# Redesigning a minibinder against a phage tail fiber protein

The target was a phage tail fiber protein.

Target sequence: MALKLRTVKTYPLDGSTVDFNITFEYLARKFVSVTLSSKDRKELILNQDFRFTTKTQITTTRAWSSSDGYTMIEIRRYTSATDRLVDFSDGSILRAYDLNIAQVQTLHVAEEARDLTADTIGVNNDGNLDARGRRI

Starting binder: NEERIREIIRFLQRSIEMLEAALAELEEEEDEDEEDEEERRYRYFLIRVIRIIIGSVRRALERLERRRQ

A model of the two together, with the target as the first chain:
Amino acid sequence: MALKLRTVKTYPLDGSTVDFNITFEYLARKFVSVTLSSKDRKELILNQDFRFTTKTQITTTRAWSSSDGYTMIEIRRYTSATDRLVDFSDGSILRAYDLNIAQVQTLHVAEEARDLTADTIGVNNDGNLDARGRRI
Amino acid sequence: NEERIREIIRFLQRSIEMLEAALAELEEEEDEDEEDEEERRYRYFLIRVIRIIIGSVRRALERLERRRQ
């Protein structure tokens, strides 16, 4: 099994489960992408097809299954790389809060790019890699 | 997705430009202003943190550039 991705979590669709956990941190709800997949993909729309029930959980408006043509649900972080959450371009006083948000946004997009490049050949699942890894 | 990666690379490059501009402003203010000690220590803290962040972003950018080749 390949190295666990840090910005994506997938779950099987079983026809009854509607609550799915978010396993990564994110800066805004709009940066969380929810997609049903099989050979085809269907992007779900926030507040139409799913809602956030907590900071760490989304709930779909209906249960999905393979009889619908989809076998997995993918919860992915897709942070904006074009819309900055903070801006200090006008010489305003720089606050640590703003620097922290800007840094986290930068870190998040870098992590997402790392996962997209498939540049890590995963440690075999028979190795010592802990897929749940980090303290939350 | 090559297009997403290019978008992220541009974002990282712009982040460095903004951080370098902020750093230059903080260093210029240090030379011109008579601040109390607490304000000076905070400015030095920001300068140090910004330099560390620039380094981290440059390393991430270099890694992404190599892997695209």

Every structure and outcome here was computed, and none came from a binding experiment.

## Round 1

We began with R4E and I8V, in the binder's first helix. Arg4 formed a salt bridge with target Glu112, hydrogen-bonded to the Thr79 backbone and lay against Tyr78 and Leu116. Binder Ile8 touched target Val109 and Ala113.

Computed binding fell sharply, leaving no reliable pose. Placing a glutamate beside Glu112 probably caused repulsion, although the shorter valine may also have weakened packing.

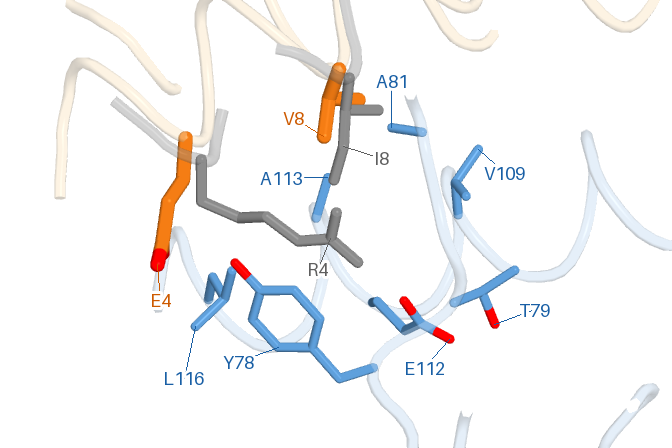
R4E and I8V near target Val109 and Glu112, with old side chains gray, new ones orange and target residues blue. In every panel, a dashed line is a polar contact in that particular model; only those that persist from model to model count as bonds in the text.

## Round 2

Next came E7R and A60L. Binder Glu7 rested against target loop residues Ala81 and Thr82, while Ala60, in the binder's second helix, grazed target Ala110.

The pair scored far below the starting design. With no dependable model of the complex, neither substitution could be singled out.

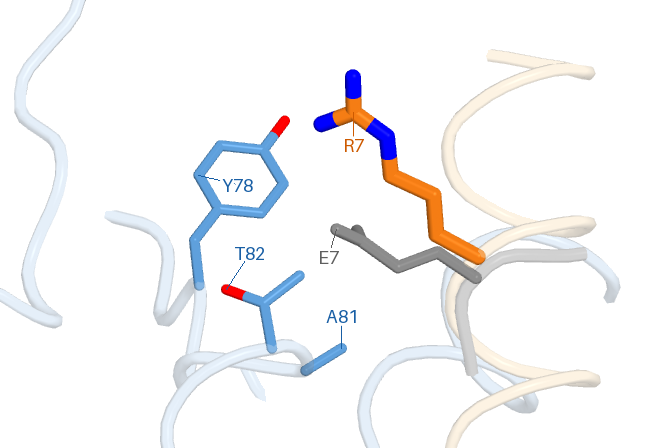
E7R beside target Ala81 and Thr82.

## Round 3

F11E was paired with I53M. Binder Phe11 nestled among target Ala81, Arg84, Gln105, Thr106 and Val109, and binder Ile53 met target Leu99 and Gln103.

The predicted effect was strongly negative, and the binder's placement became uncertain. Burying a charge in place of an aromatic ring was a plausible cause.

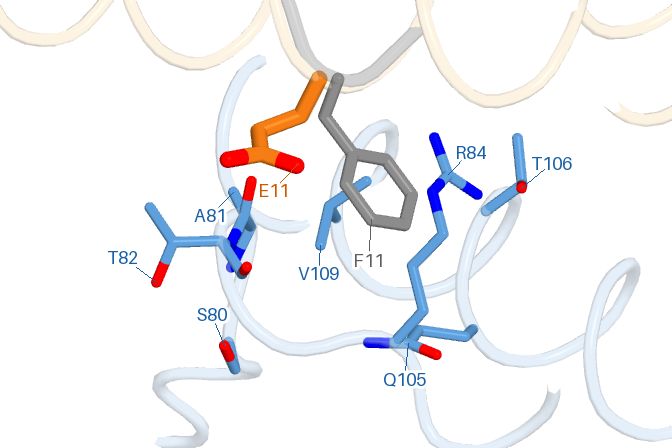
F11E among target Ala81, Arg84 and Val109.

## Round 4

This round combined M18R and R67S. Binder Met18 leaned on target Arg84 and Phe88, whereas binder Arg67 only brushed target Asp119.

The substitutions were predicted to impair binding severely, and no convincing pose emerged. Replacing a hydrophobic side chain with a positive one next to Arg84 may have been costly.

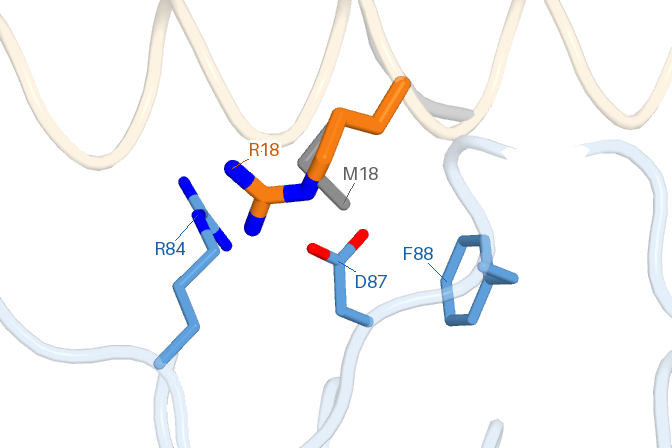
M18R near target Arg84 and Phe88.

## Round 5

I8Q and S15M both altered the first helix. Ile8 contacted target Val109 and Ala113, and binder Ser15 hydrogen-bonded to target Arg84 and Thr106.

The variant scored far below the start and lacked a credible pose. Either mismatch could have been responsible: a polar amide on a hydrophobic patch, or methionine in a hydrogen-bonding site.

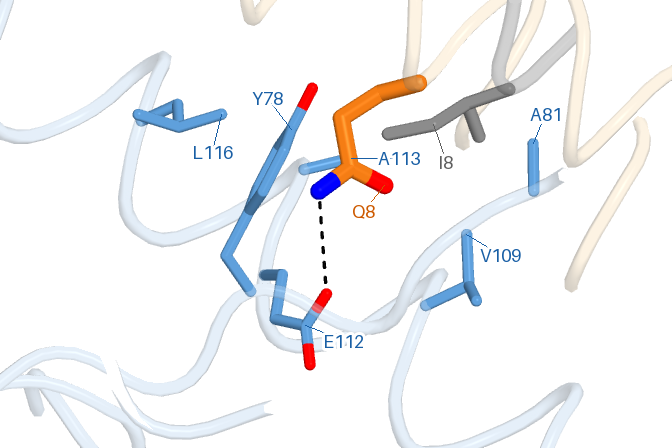
I8Q facing target Val109 and Ala113.

## Round 6

S15A, on its own, removed the binder hydroxyl that reached target Arg84 and Thr106.

Computed binding went down steeply, and the complex could not be modelled reliably. So large an effect from one hydroxyl suggested that its hydrogen bonds helped position the helix.

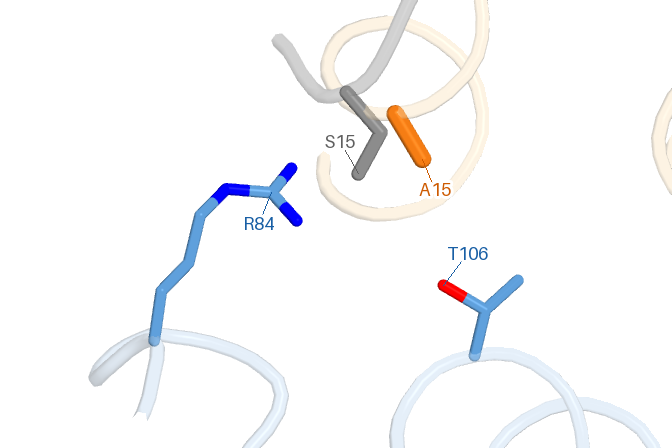
S15A beside target Arg84 and Thr106.

## Round 7

F11L and Y42L replaced two binder aromatics. Phe11 filled the site around target Arg84 and Val109, and binder Tyr42 hydrogen-bonded to the backbone of target Ala96.

The predicted effect was large and negative, with no trustworthy pose. Leucine may have underfilled the phenylalanine's site, though losing the tyrosine's bond could also have mattered.

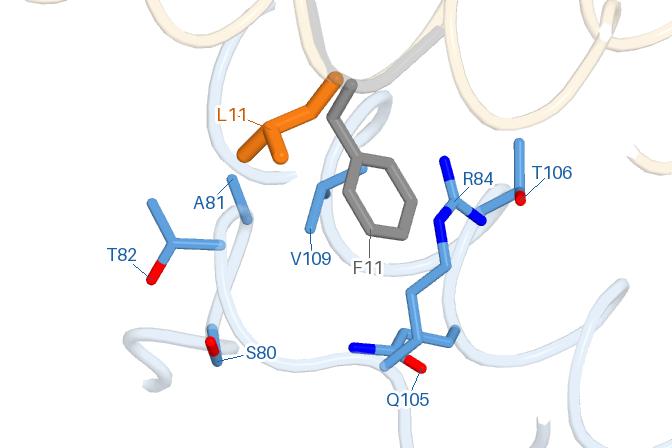
F11L near target Arg84, Gln105 and Val109.

## Round 8

A60W placed a large ring where the binder's alanine had scarcely reached target Ala110.

It scored above the start and became the best design so far. Trp60 lay against target Ala110 and Arg114, and binder Tyr42 gained packing with target Ala96. The indole probably covered a stretch of target helix that a methyl group left exposed.

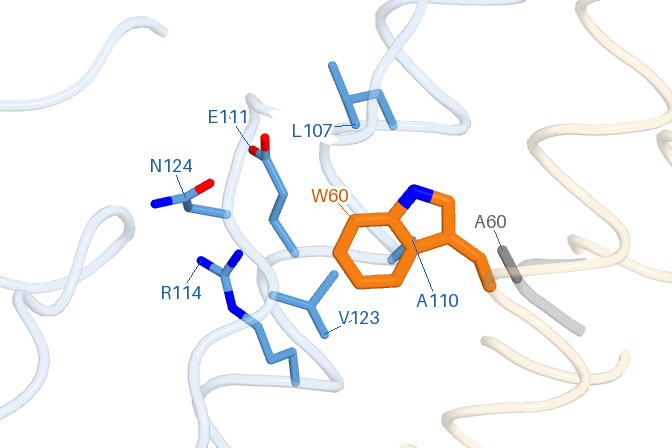
A60W near target Leu107, Ala110 and Arg114.

## Round 9

With A60W carried forward, E7R and R67Y followed. Binder Glu7 touched target Ala81 and Thr82. Binder Arg67 now rested on target Thr117, hydrogen-bonding to it and to the Arg114 backbone.

Computed binding dropped heavily, and the pose was unresolved. E7R had now appeared in two unfavorable pairs, which cast suspicion on it without isolating it.

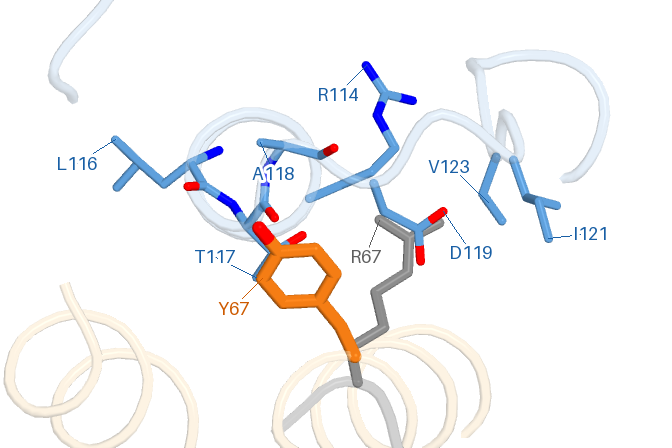
R67Y near target Arg114 and Thr117.

## Round 10

R14Q and I50W changed both binder helices. Arg14 skimmed target Arg84, and binder Ile50 sat against target Leu99.

The pair scored far below the best design so far and gave no reliable complex. Tryptophan may have been too bulky here, but the contacts could not settle the cause.

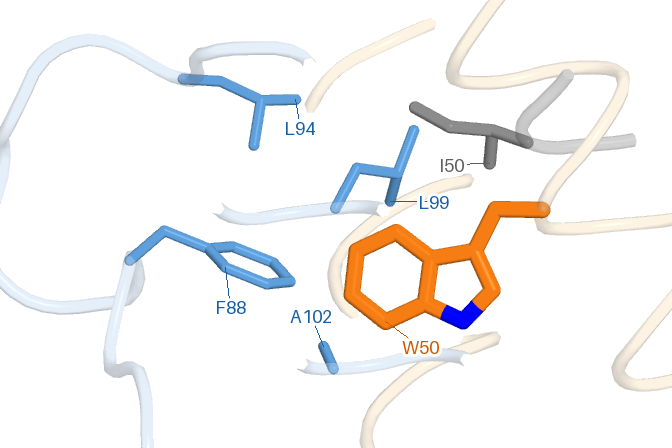
I50W near target Phe88, Leu94 and Leu99.

## Round 11

L64K and R67K introduced lysines near the binder's C-terminus. Leu64 covered target Ala113, while binder Arg67 bonded to target Arg114 and Thr117.

Together they were predicted to impair binding greatly, leaving the placement uncertain. A charge probably suited the nonpolar Ala113 surface poorly, and the arginine's bonds may also have been lost.

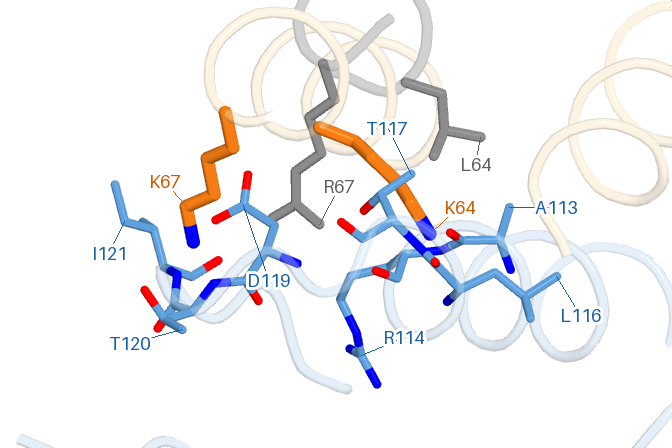
L64K and R67K near target Ala113, Arg114 and Thr117.

## Round 12

S15R put a long, positive side chain where the binder's serine bonded to target Arg84 and Thr106.

Computed binding plunged, and no dependable pose remained. Crowding and repulsion from Arg84 were both plausible. Taken with S15A, this suggested a site that needed something both small and polar.

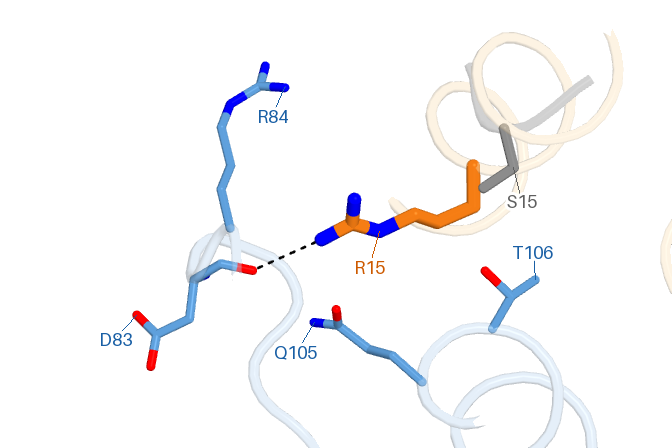
S15R near target Arg84 and Thr106.

## Round 13

E7K and R67L revisited binder Glu7, beside target Ala81 and Thr82, and binder Arg67, bonded to target Arg114 and Thr117.

The predicted effect was strongly negative, without a credible pose. Every positive residue tried at position 7 had fared badly, always alongside another substitution. The glutamate's contacts, which included no salt bridge, did not explain why.

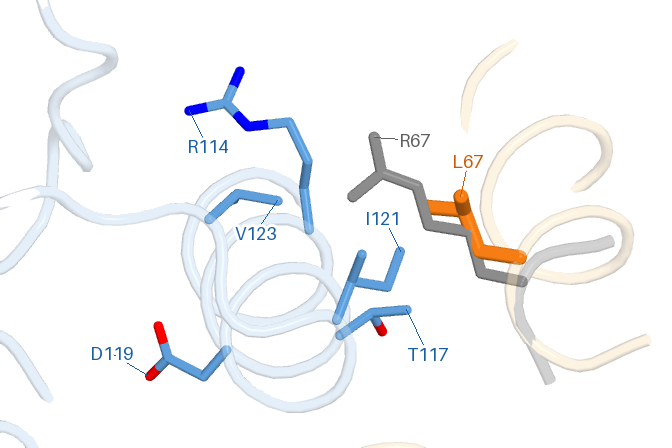
R67L beside target Arg114 and Thr117.

## Round 14

E25R came with I53M. Glu25, in the binder's first helix, had no lasting target contact, and binder Ile53 touched target Leu99 and Gln103.

Computed binding went up, and both substitutions were kept. Arg25 hydrogen-bonded to the backbone of target Ser92, while Met53 retained the isoleucine's partners. Binder Leu26 gained contact with target Leu94, and binder Tyr42 lost its packing with target Ala96.

Arginine's reach may have helped secure the target loop, though the credit could not be divided. Methionine's acceptance here also pointed toward F11E as the problem in round 3.

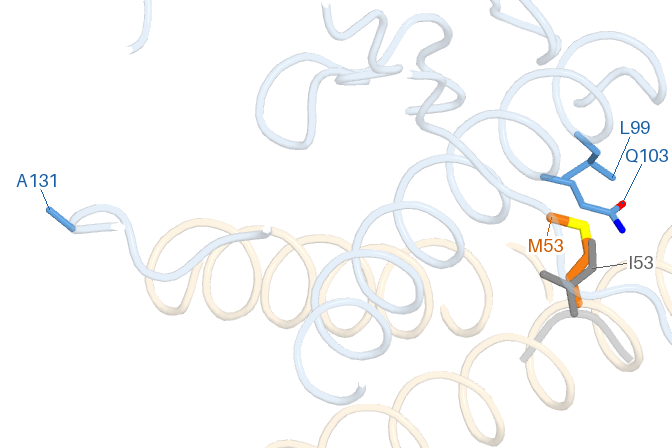
I53M beside target Leu99 and Gln103.

## Round 15

R4Q and F11V altered binder Arg4, the salt-bridge partner of target Glu112, and binder Phe11, seated among target Ala81, Arg84 and Val109.

The variant scored far below the best design so far, with no convincing placement. The likely reasons were that glutamine lacked the charge and valine lacked the ring's broad surface.

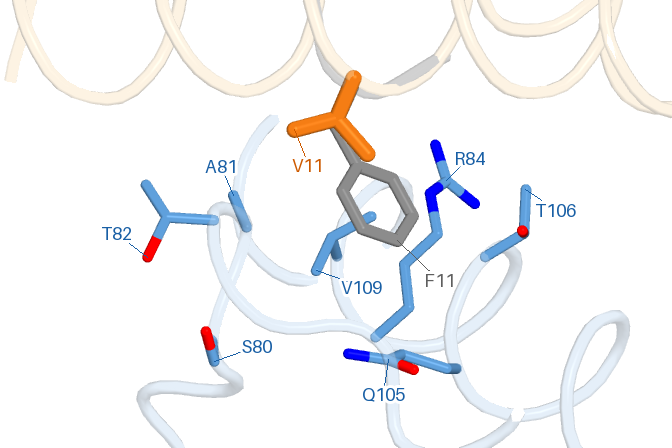
F11V among target Ala81, Arg84 and Val109.

## Round 16

V57T and R67A changed the second helix. Val57 by now only grazed target Thr106, and binder Arg67 touched target Thr117 without its earlier hydrogen bonds.

The pair was predicted to improve binding and was carried forward. Thr57 still just brushed Thr106, and Ala67 still met Thr117, so the contacts left the gain unexplained. Arginine at position 67 was evidently dispensable in this design.

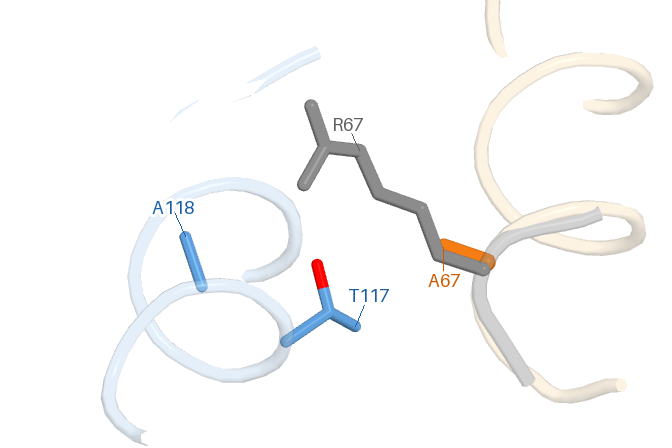
R67A beside target Thr117 and Ala118.

## Round 17

S15Q was combined with W60L. Binder Ser15 bonded to target Arg84, while binder Trp60 now spanned target Leu107, Ala110, Glu111 and Arg114.

Computed binding went far down. Gln15 bonded to target Thr106 instead, and Leu60 reached only Ala110. Binder Phe11 lost its packing and backbone hydrogen bond with target Arg84, and binder Leu12 lost contact with target Thr106. The longer glutamine may have shifted the first helix while leucine uncovered part of the target.

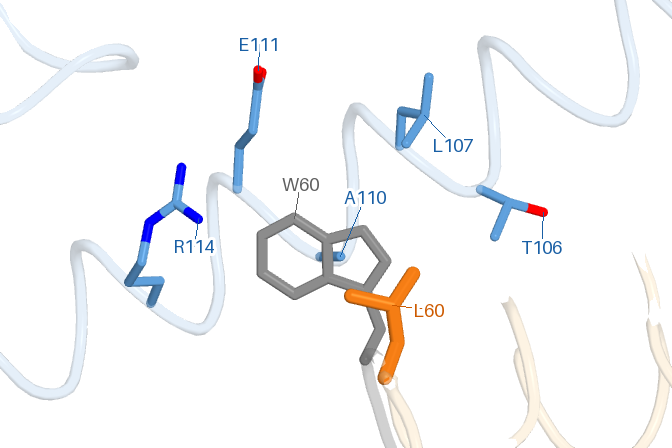
W60L near target Leu107, Ala110 and Arg114.

## Round 18

F45Y was tried with W60L. Binder Phe45 lightly touched target Ala96, and binder Trp60 covered the target helix from Leu107 to Arg114.

The predicted effect was negative, and neither substitution was kept. Tyr45 remained marginal, while Leu60 again met only Ala110, making the lost indole the likelier cause. The steeper fall in round 17 suggested an additional cost from S15Q.

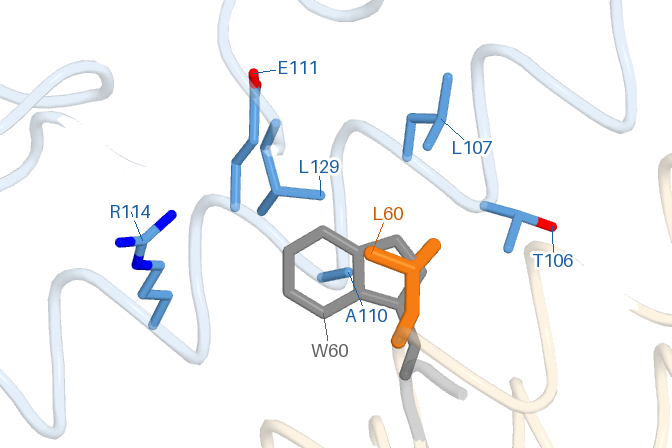
W60L facing target Ala110, Glu111 and Arg114.

## What this target wanted from a binder

The best design overall came from round 16. It carried E25R, I53M, V57T, A60W and R67A, and its predicted binding was far above that of the start.

Final binder: NEERIREIIRFLQRSIEMLEAALARLEEEEDEDEEDEEERRYRYFLIRVIRIMIGSTRRWLERLERARQ

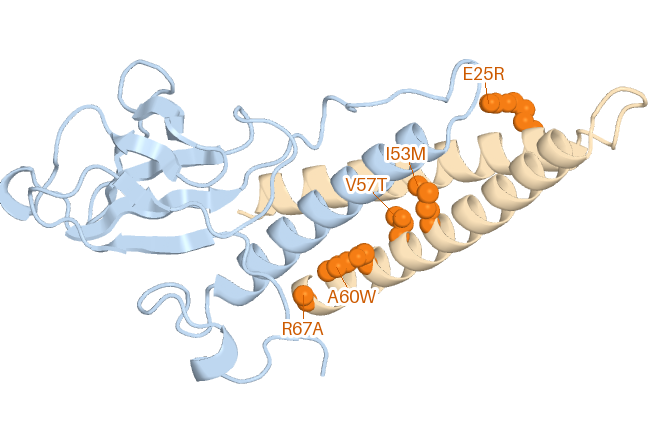
The final complex, with the target pale blue, the binder pale orange and side chains that differ from the start as orange spheres.

On the binder's first helix, the predictions favored a positive Arg4 opposite target Glu112, hydrophobic Ile8 and Met18, and an aromatic Phe11, although these were only tested in paired substitutions. The case for a small hydrogen-bonding serine at position 15, beside target Arg84, was more direct.

On the second helix, they most clearly favored a broad tryptophan at position 60, over target Ala110 and Arg114. Medium-sized hydrophobic residues at binder positions 50, 53 and 64 covered target Leu99 and Ala113. Binder Arg25, Met53, Thr57 and Ala67 arrived in favorable pairs, so their individual value remained unknown.

The predictions argued against shrinking binder residues 11 or 60, replacing Ser15, reversing the charges at positions 4 or 7, and putting polar or charged side chains into the hydrophobic contacts at positions 8, 11, 18 and 64.